Interviewer: A phenylalanine sits in a loop at the binding site of our target, translation initiation factor 6 from Thermoproteota. The target sequence is: MNIEKINYKGNPNIGVFMFSNDKITLVPKDTDDKILNIVAKVLGSRVLRITLGGMNIVGIFVAGNNKGLLLSPLVREDEYRLIKSSFDGNVAIVKTRFTAVGNVILVNDRAAYVHPDAFDELKNYVKEYLEVEIVEKGTIAEIPTVGSAAYVNNIGGIVHPEASDREIEYLSNLFGVKMDVGTVNFGIGFIRSGLVGNNRGLLVGDRTTGPEIMRISKIFG

The starting minibinder, 91 residues long, is: SEKEKVVKKIIDAIDKMENGKLTLEELKNDEELKKLVKAQSKNKDIINPQFKIAVAANEIDQATFIKLLKTLAEKGLFDDIIEVAGAYFEQ

This is the structural model for those sequences.
Amino acid sequence: MNIEKINYKGNPNIGVFMFSNDKITLVPKDTDDKILNIVAKVLGSRVLRITLGGMNIVGIFVAGNNKGLLLSPLVREDEYRLIKSSFDGNVAIVKTRFTAVGNVILVNDRAAYVHPDAFDELKNYVKEYLEVEIVEKGTIAEIPTVGSAAYVNNIGGIVHPEASDREIEYLSNLFGVKMDVGTVNFGIGFIRSGLVGNNRGLLVGDRTTGPEIMRISKIFG
Amino acid sequence: SEKEKVVKKIIDAIDKMENGKLTLEELKNDEELKKLVKAQSKNKDIINPQFKIAVAANEIDQATFIKLLKTLAEKGLFDDIIEVAGAYFEQ
């Protein structure tokens, strides 16, 4: 699997600003052309320049897999229509108090793991629009924003370094892939803040070290 | 209510930031507001954390921070305003 380092306008926390699946990659409108070329090469999906809620923190406001995308209630109608016209899959704006949907949902094509307080509001959206086999709730290392504390695809998953062996085993069984602990951006445990990926490739923030990349490469092959 | 008074103080700070009269760094050093926000953030019956780490001020620029808080205010999402400010002050 290809792994490359990038930043967004000098910011290594690329997962705050970007989202990807195998069909589409969402990036801020002002993303530099050099970065766009790397993103397109590594992730191999259609790149769309967009805001969500009129903001560049796109990764915060979207969760999804290859079947669908769930969008924050802060997302505007014109932004929704642009995504719907650009992405071949299910798209829904979620009616919920949990506006940071990207932080509260961890999902691949098999399963979802959802913030415990958001679970009742989100479970039907997740099941219907992301078409997963199972939806569970919980935390990772006592962190309820499970979408920020890990990254998972259909190949592997990487979780906050304070996750227990029991949590790793549970998540591996839930998502049907190998899960292990790691960090991004020189010791950051909020994995998704520094990682944007799909089943073709991974982008990591440019403060991510060689040892951290070796760990990620071991997990995702 | 106490929550509404704290939210008003946060919105007043955002207005000052838009006018160039306050920076994010100066907001970080407002110890009175920090204490008020932290008191509200500890009330788990009101605050459901969702913005931790990924929207802290060091992750986004001032213009985006202002836009986020104003958008939340326009939608009446006062708990989210306190959470975003609380996440910012925890750093």

How does the binder meet that ring?

Designer: All structures and binding outcomes here come from computation, not measurement. The ring is target Phe190, and binder Ile53 rests against it. Nearby, binder Gln50 hydrogen-bonds to the backbone of target Arg97, Thr99 and Ala100, while helix 5 lies along target Met55 and Leu74. Each design is compared with the parent sequence, the best one so far.

Interviewer: What do N48R, E59D, L68A and K75L do together?

Designer: Predicted affinity falls sharply. In the parent, these positions touch target Phe98, Asn11, Asn13, Met55 and Leu74. The variant has no reliable binding pose, so no single edit can be blamed.

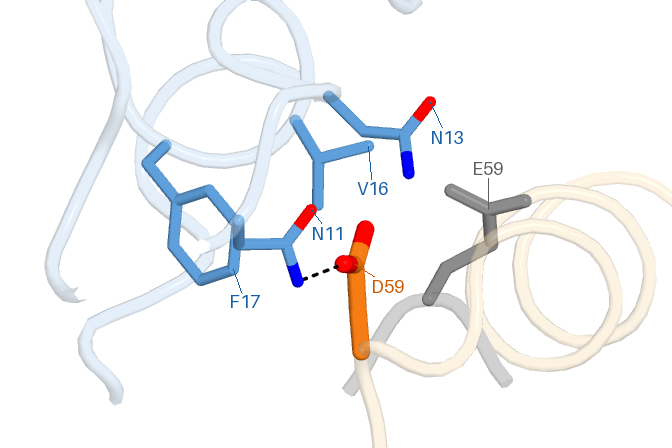
E59D beside target Asn11, Asn13, Val16 and Phe17, with the old side chain gray, the new one orange and target residues blue. Only one of the repeated predictions is pictured each time, with dashes for its possible hydrogen bonds; the description keeps to bonds found in a majority of the models.

Interviewer: And K52L, in helix 4?

Designer: It underperforms badly in silico. Lys52 has no stable contact with the target, yet leucine leaves the binder without a dependable pose. The contacts don't explain why.

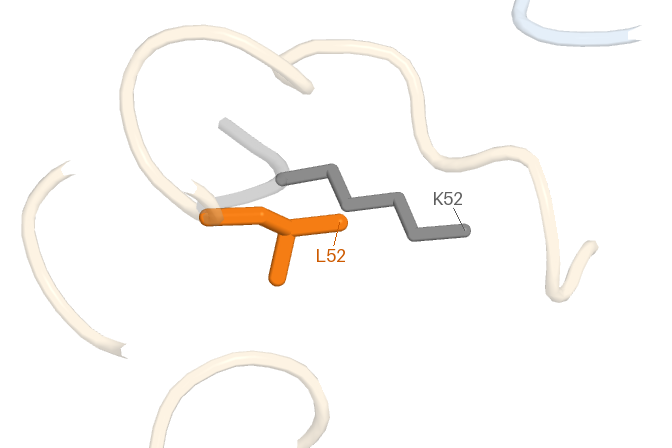
K52L laid onto the earlier pose, with no target residue close enough to draw.

Interviewer: What about P49N, in the loop before that helix?

Designer: Predicted affinity falls. The backbone of Pro49 hydrogen-bonds to target His115, whereas asparagine lies against target Thr145. Binder Glu59 also loses its backbone bond to target Asn11.

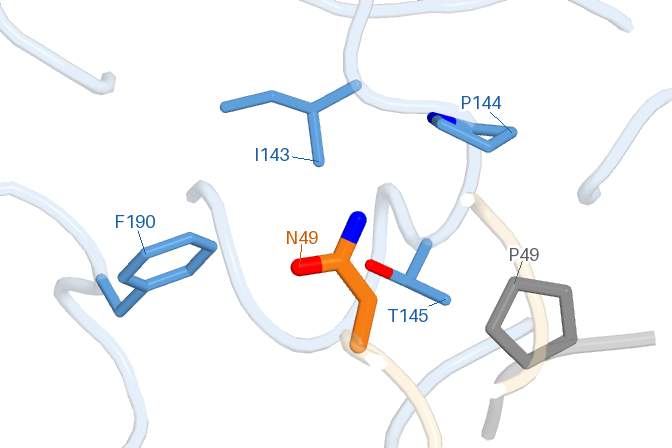
P49N near target Ile143, Pro144, Thr145 and Phe190, with the old binder laid onto the new pose.

Interviewer: How do Q50L, I53M, A54I and E59G fare?

Designer: They underperform in silico. The pose shifts, and Leu50 trades glutamine's hydrogen bonds for packing against target Ile60, Asn103, Ser148 and Ser193. Met53 keeps target Phe190, Ile54 adds target Val16 and Ile57, and Gly59 drops the bond to target Asn13. The added packing may not repay the lost bonds.

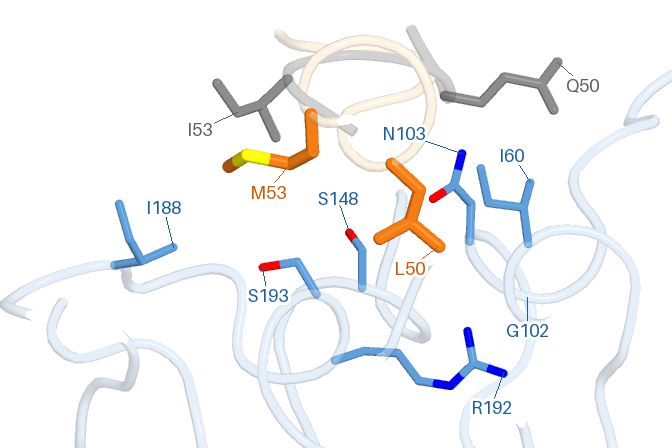
Q50L and I53M near target Ile60, Asn103, Ser148 and Ser193, with the old binder laid onto the new pose.

Interviewer: And Q50I alone?

Designer: Predicted affinity falls here too. Isoleucine settles among target Val16, Ile60, Ser148 and their neighbours in a shifted pose, and binder Phe51 leaves target Ala100. A hydrocarbon side chain cannot hydrogen-bond to the target's backbone, which probably accounts for the loss.

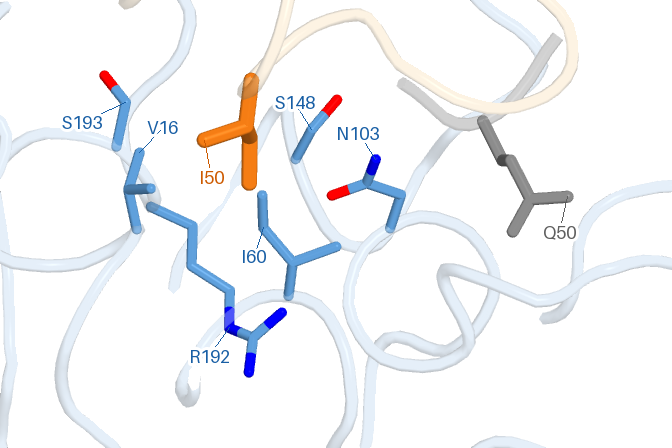
Q50I among target Val16, Ile60, Asn103 and Ser148, with the old binder laid onto the new pose.

Interviewer: Suppose we combine Q50E, F51A, K75Q and D80G?

Designer: That brings a large fall in predicted affinity. The pose moves, and Glu50, lacking glutamine's amide donor, only leans on target Ile60. Ala51 gives up target Phe61 and Ala100, and Gly80 loses the hydrogen bond to target Thr99, though Gln75 stays on target Leu74. Several losses could contribute.

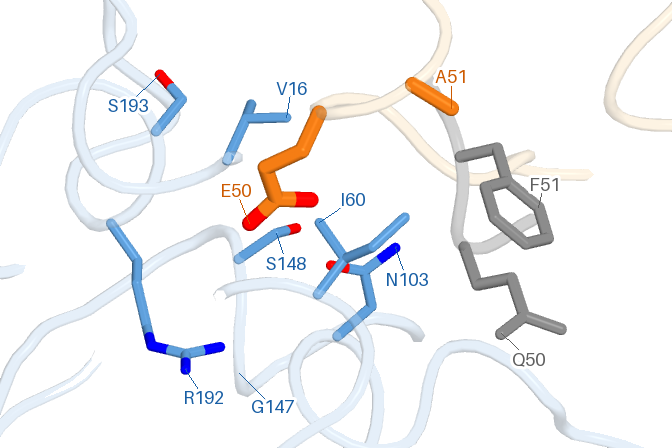
Q50E and F51A near target Val16, Ile60, Asn103 and Ser148, with the old binder laid onto the new pose.

Interviewer: What happens with Q50N?

Designer: It underperforms in silico. Asparagine keeps the main-chain bond to target Asn103 but loses those to the target's Arg97, Thr99 and Ala100. The amide is still there, one carbon shorter, so reach seems to matter as well as chemistry.

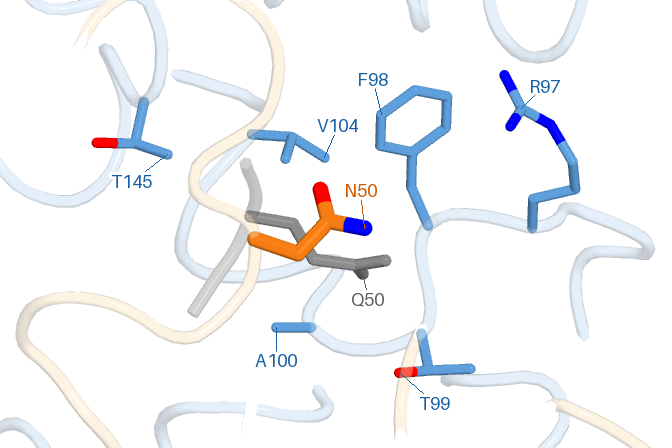
Q50N beside target Arg97, Phe98, Thr99 and Ala100.

Interviewer: How about I14A, N58I, L77F and E90S?

Designer: Predicted affinity rises, and this becomes the parent sequence. Where Leu77 only grazes the target, phenylalanine sits against its Pro73, Leu74, Arg97 and Thr99. Ile58 gains target Phe17, and binder Ala57 now meets target Asn11, Asn13 and Val16, taking over the Asn11 bond from Glu59. Positions 14 and 90 make no lasting contact. The new hydrophobic packing plausibly helps, but no edit is tested alone.

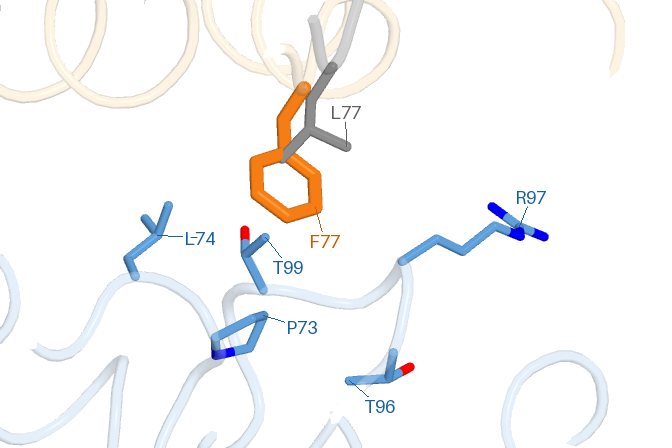
L77F beside target Pro73, Leu74, Arg97 and Thr99.

Interviewer: What does I53V do to that parent?

Designer: It lowers predicted affinity. Ile53 now fills a pocket lined by target Val16, Asn103, Ser148, Phe190 and Ser193. Valine loses Val16 and Asn103, suggesting that it is too short to fill the space.

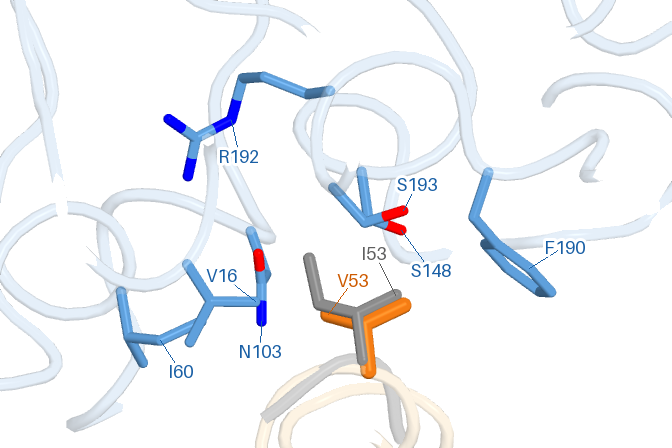
I53V among target Val16, Asn103, Ser148, Phe190 and Ser193.

Interviewer: And K44R, F51Y, A54Y and T64Y?

Designer: The design underperforms in silico by a wide margin. Arg44 brings positive charge near target Arg97, and Tyr51 exchanges packing on target Phe61 for a hydrogen bond to Thr99. Tyr54 extends to target Val16 and Ile57, while Tyr64 keeps the bond to target Asn56. Repulsion or crowding might outweigh the added contacts.

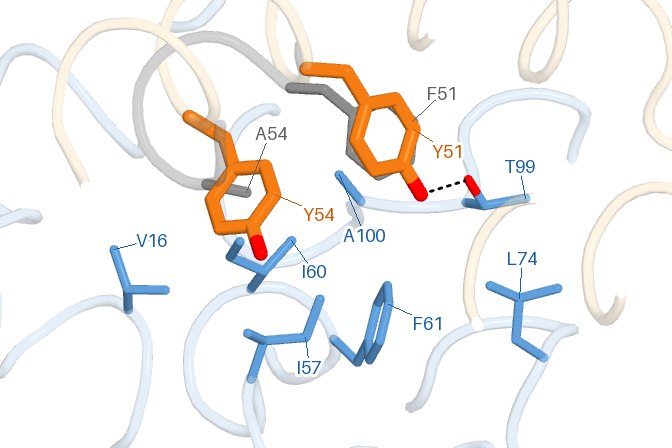
F51Y and A54Y near target Val16, Ile57, Ile60, Phe61 and Thr99.

Interviewer: What comes of the loop edits I46L, N48Y, P49K and D61S?

Designer: Predicted affinity falls. Asn48 rests on target Ile143, but tyrosine merely brushes Pro144 and Thr145. The other positions have little or no contact before or after, so the contacts explain little.

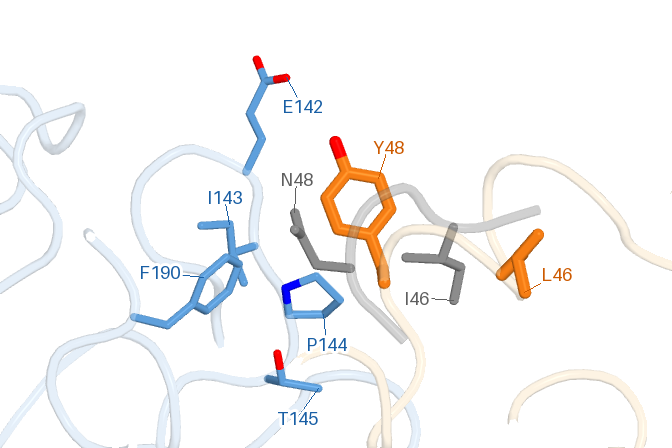
N48Y and I46L near target Ile143, Pro144 and Thr145.

Interviewer: What about A57I, in helix 4?

Designer: It underperforms in silico. Ala57 nestles against target Asn13, Val16 and Phe17, with its backbone bonded to Asn11. Isoleucine holds none of these, and binder Ile53 loses target Ser193. The branched side chain probably doesn't fit so close an approach.

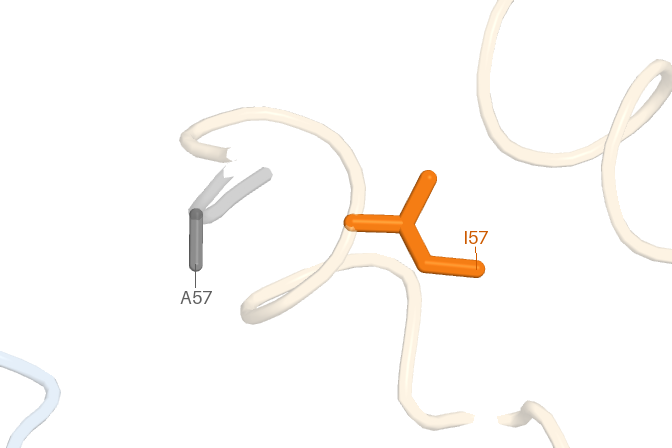
A57I, with the old binder laid onto the new pose and no target residue close enough to draw.

Interviewer: How does P49N fare on the current parent?

Designer: This time predicted affinity rises, and the edit is kept. Both residues just skim target Thr145, so there is no longer a His115 bond to lose. Elsewhere, binder Leu72 gains target Thr99 and binder Glu83 forms a salt bridge with target Arg97, while binder Phe51 leaves target Phe61. The benefit looks indirect and dependent on the surrounding sequence.

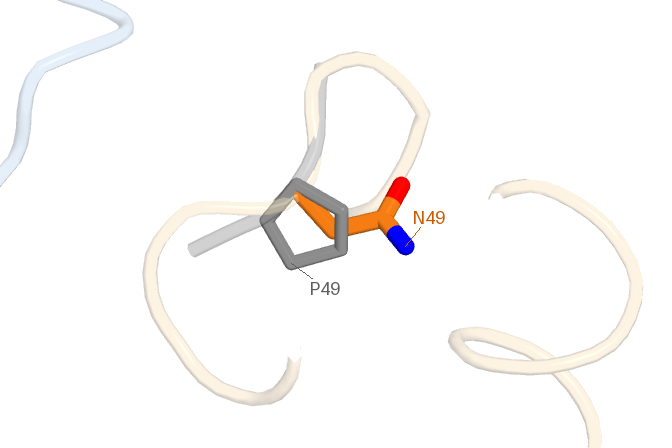
P49N, with no target residue close enough to draw.

Interviewer: And K52L, I53T, A54I and L72Y?

Designer: Predicted affinity falls steeply. Thr53 hydrogen-bonds to target Asn103 but abandons isoleucine's packing in the pocket, and Ile54 loses target Ile60. Leu52 stays on target Phe190, as lysine now does, and Tyr72 adds a bond to target Thr99. Given I53V, the emptied pocket is a likely contributor.

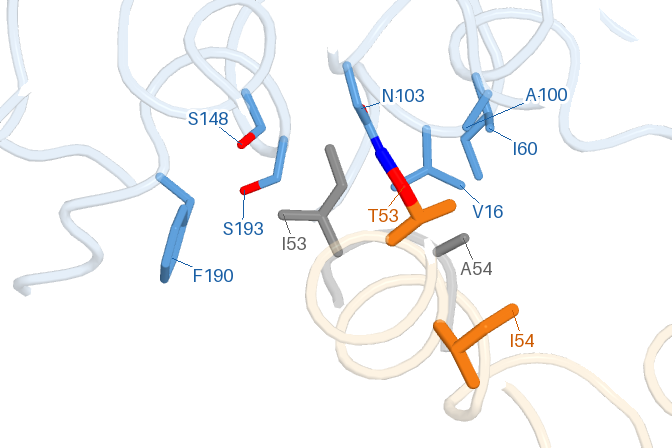
I53T and A54I near target Val16, Ile60, Asn103 and Phe190.

Interviewer: What if K52L and A54I come with A57G and I58A?

Designer: Predicted affinity is about unchanged, so the parent stays. Leu52 and Ile54 keep target Phe190 and Ile60. Gly57 and Ala58 give up target Phe17, but backbone bonds form from binder Ala56 and Ala58 to target Asn13, and from binder Glu59 to target Asn11, perhaps compensating. So K52L and A54I can be tolerated in some settings.

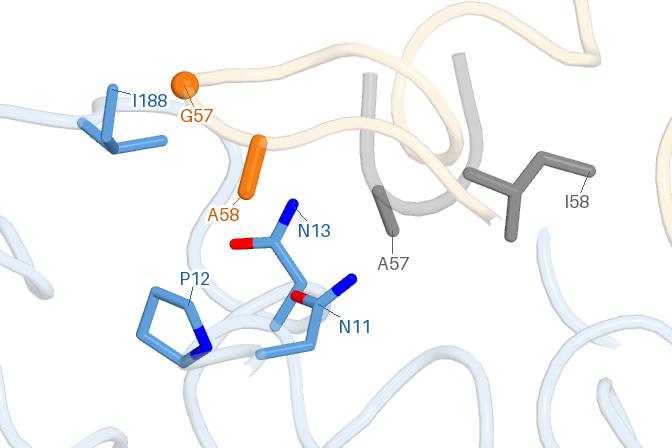
A57G and I58A near target Asn11, Pro12, Asn13 and Ile188, with the old binder laid onto the new pose.

Interviewer: How do Q50I, K52Y, K67T and T71L compare?

Designer: They underperform heavily in silico. Ile50 loses glutamine's hydrogen bonds, and in a shifted pose Tyr52 enters the pocket, bonding to the target's backbone while binder Ile53 loses target Val16 and Asn103. In helix 5, Thr67 loses target Gly54, and Leu71 swaps target Met55 for Gly53. Filling the pocket from another position apparently doesn't make up for those losses.

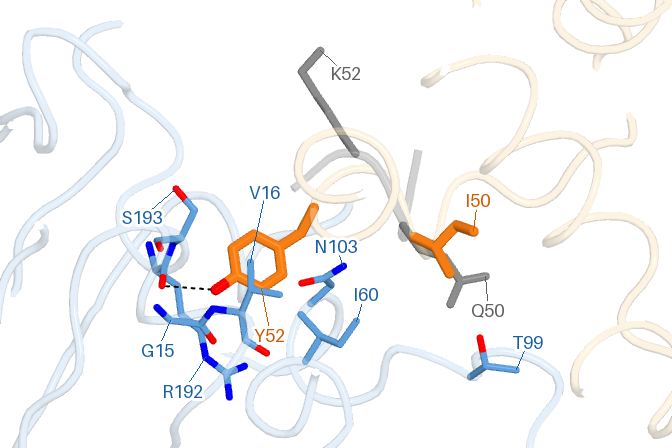
K52Y and Q50I near target Gly15, Val16, Ile60, Asn103 and Ser193.

Interviewer: What about E2K, N48D, I60K and D80N?

Designer: This design outperforms the parent in silico and replaces it. In helix 6, Asn80 keeps target Thr99 and exchanges aspartate's salt bridge with target Arg97 for a hydrogen bond to that residue's backbone. The salt bridge from binder Glu83 goes too. Position 48 stays on target Pro144, and binder positions 2 and 60 remain out of contact. The new bond may help, but the credit can't be assigned.

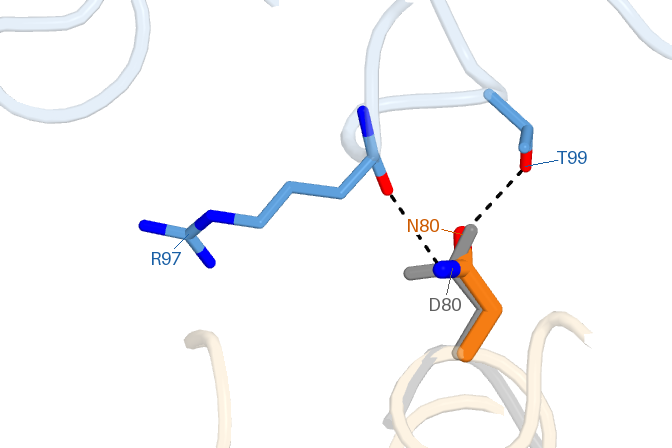
D80N beside target Arg97 and Thr99.

Interviewer: And D48N?

Designer: Predicted affinity holds about level, and Asp48 is retained. Aspartate rests on target Pro144, while asparagine lightly brushes the target's Glu142 to Thr145. The charge here seems to matter little.

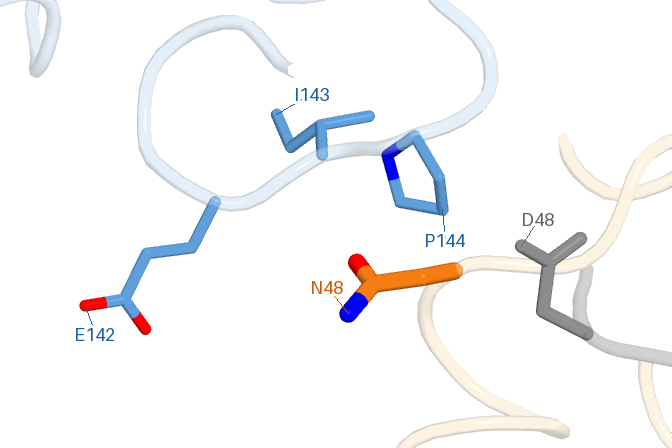
D48N near target Glu142, Ile143 and Pro144, with the old binder laid onto the new pose.

Interviewer: Which design comes out best overall?

Designer: The one carrying E2K, I14A, N48D, P49N, N58I, I60K, L77F, D80N and E90S. It far outperforms the start in silico, with a confidently modelled interface. Its sequence is: SKKEKVVKKIIDAADKMENGKLTLEELKNDEELKKLVKAQSKNKDIIDNQFKIAVAAIEKDQATFIKLLKTLAEKGFFDNIIEVAGAYFSQ

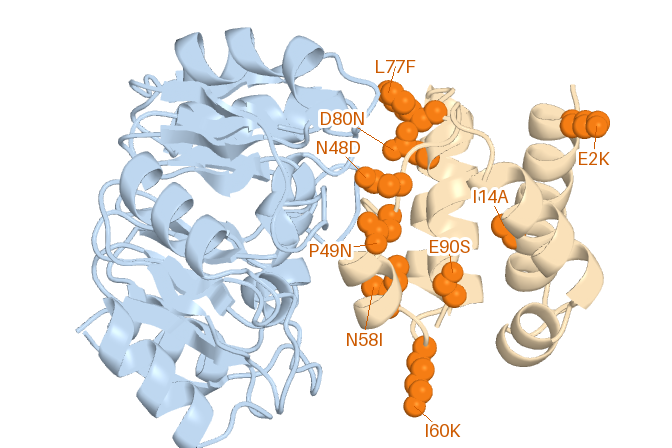
The final complex, with the target pale blue, the binder pale orange and side chains that differ from the start as orange spheres.

Interviewer: So what does this target want from a binder?

Designer: The predictions favor glutamine at binder position 50, long enough to hydrogen-bond to the backbone of target Thr99 and Ala100. They favor isoleucine at 53, filling the pocket beside target Phe190, and a small residue at 57, against target Asn13 and Val16. Single edits support each of these.

With evidence only from grouped edits, they favor hydrophobic Ile58 on target Phe17, aromatic Phe77 by target Pro73 and Leu74, and polar Asn80 at target Arg97 and Thr99. Binder Phe51 covers target Ala100, and helix 5 lies on target Met55 and Leu74 through Leu68, Thr71 and Leu72. Asparagine at 49 is favored only in the later setting.

They argue against shortening or removing the amide side chain at 50, shrinking 53 or adding bulk at 57, and against assuming that extra contacts will raise predicted affinity when they displace existing ones.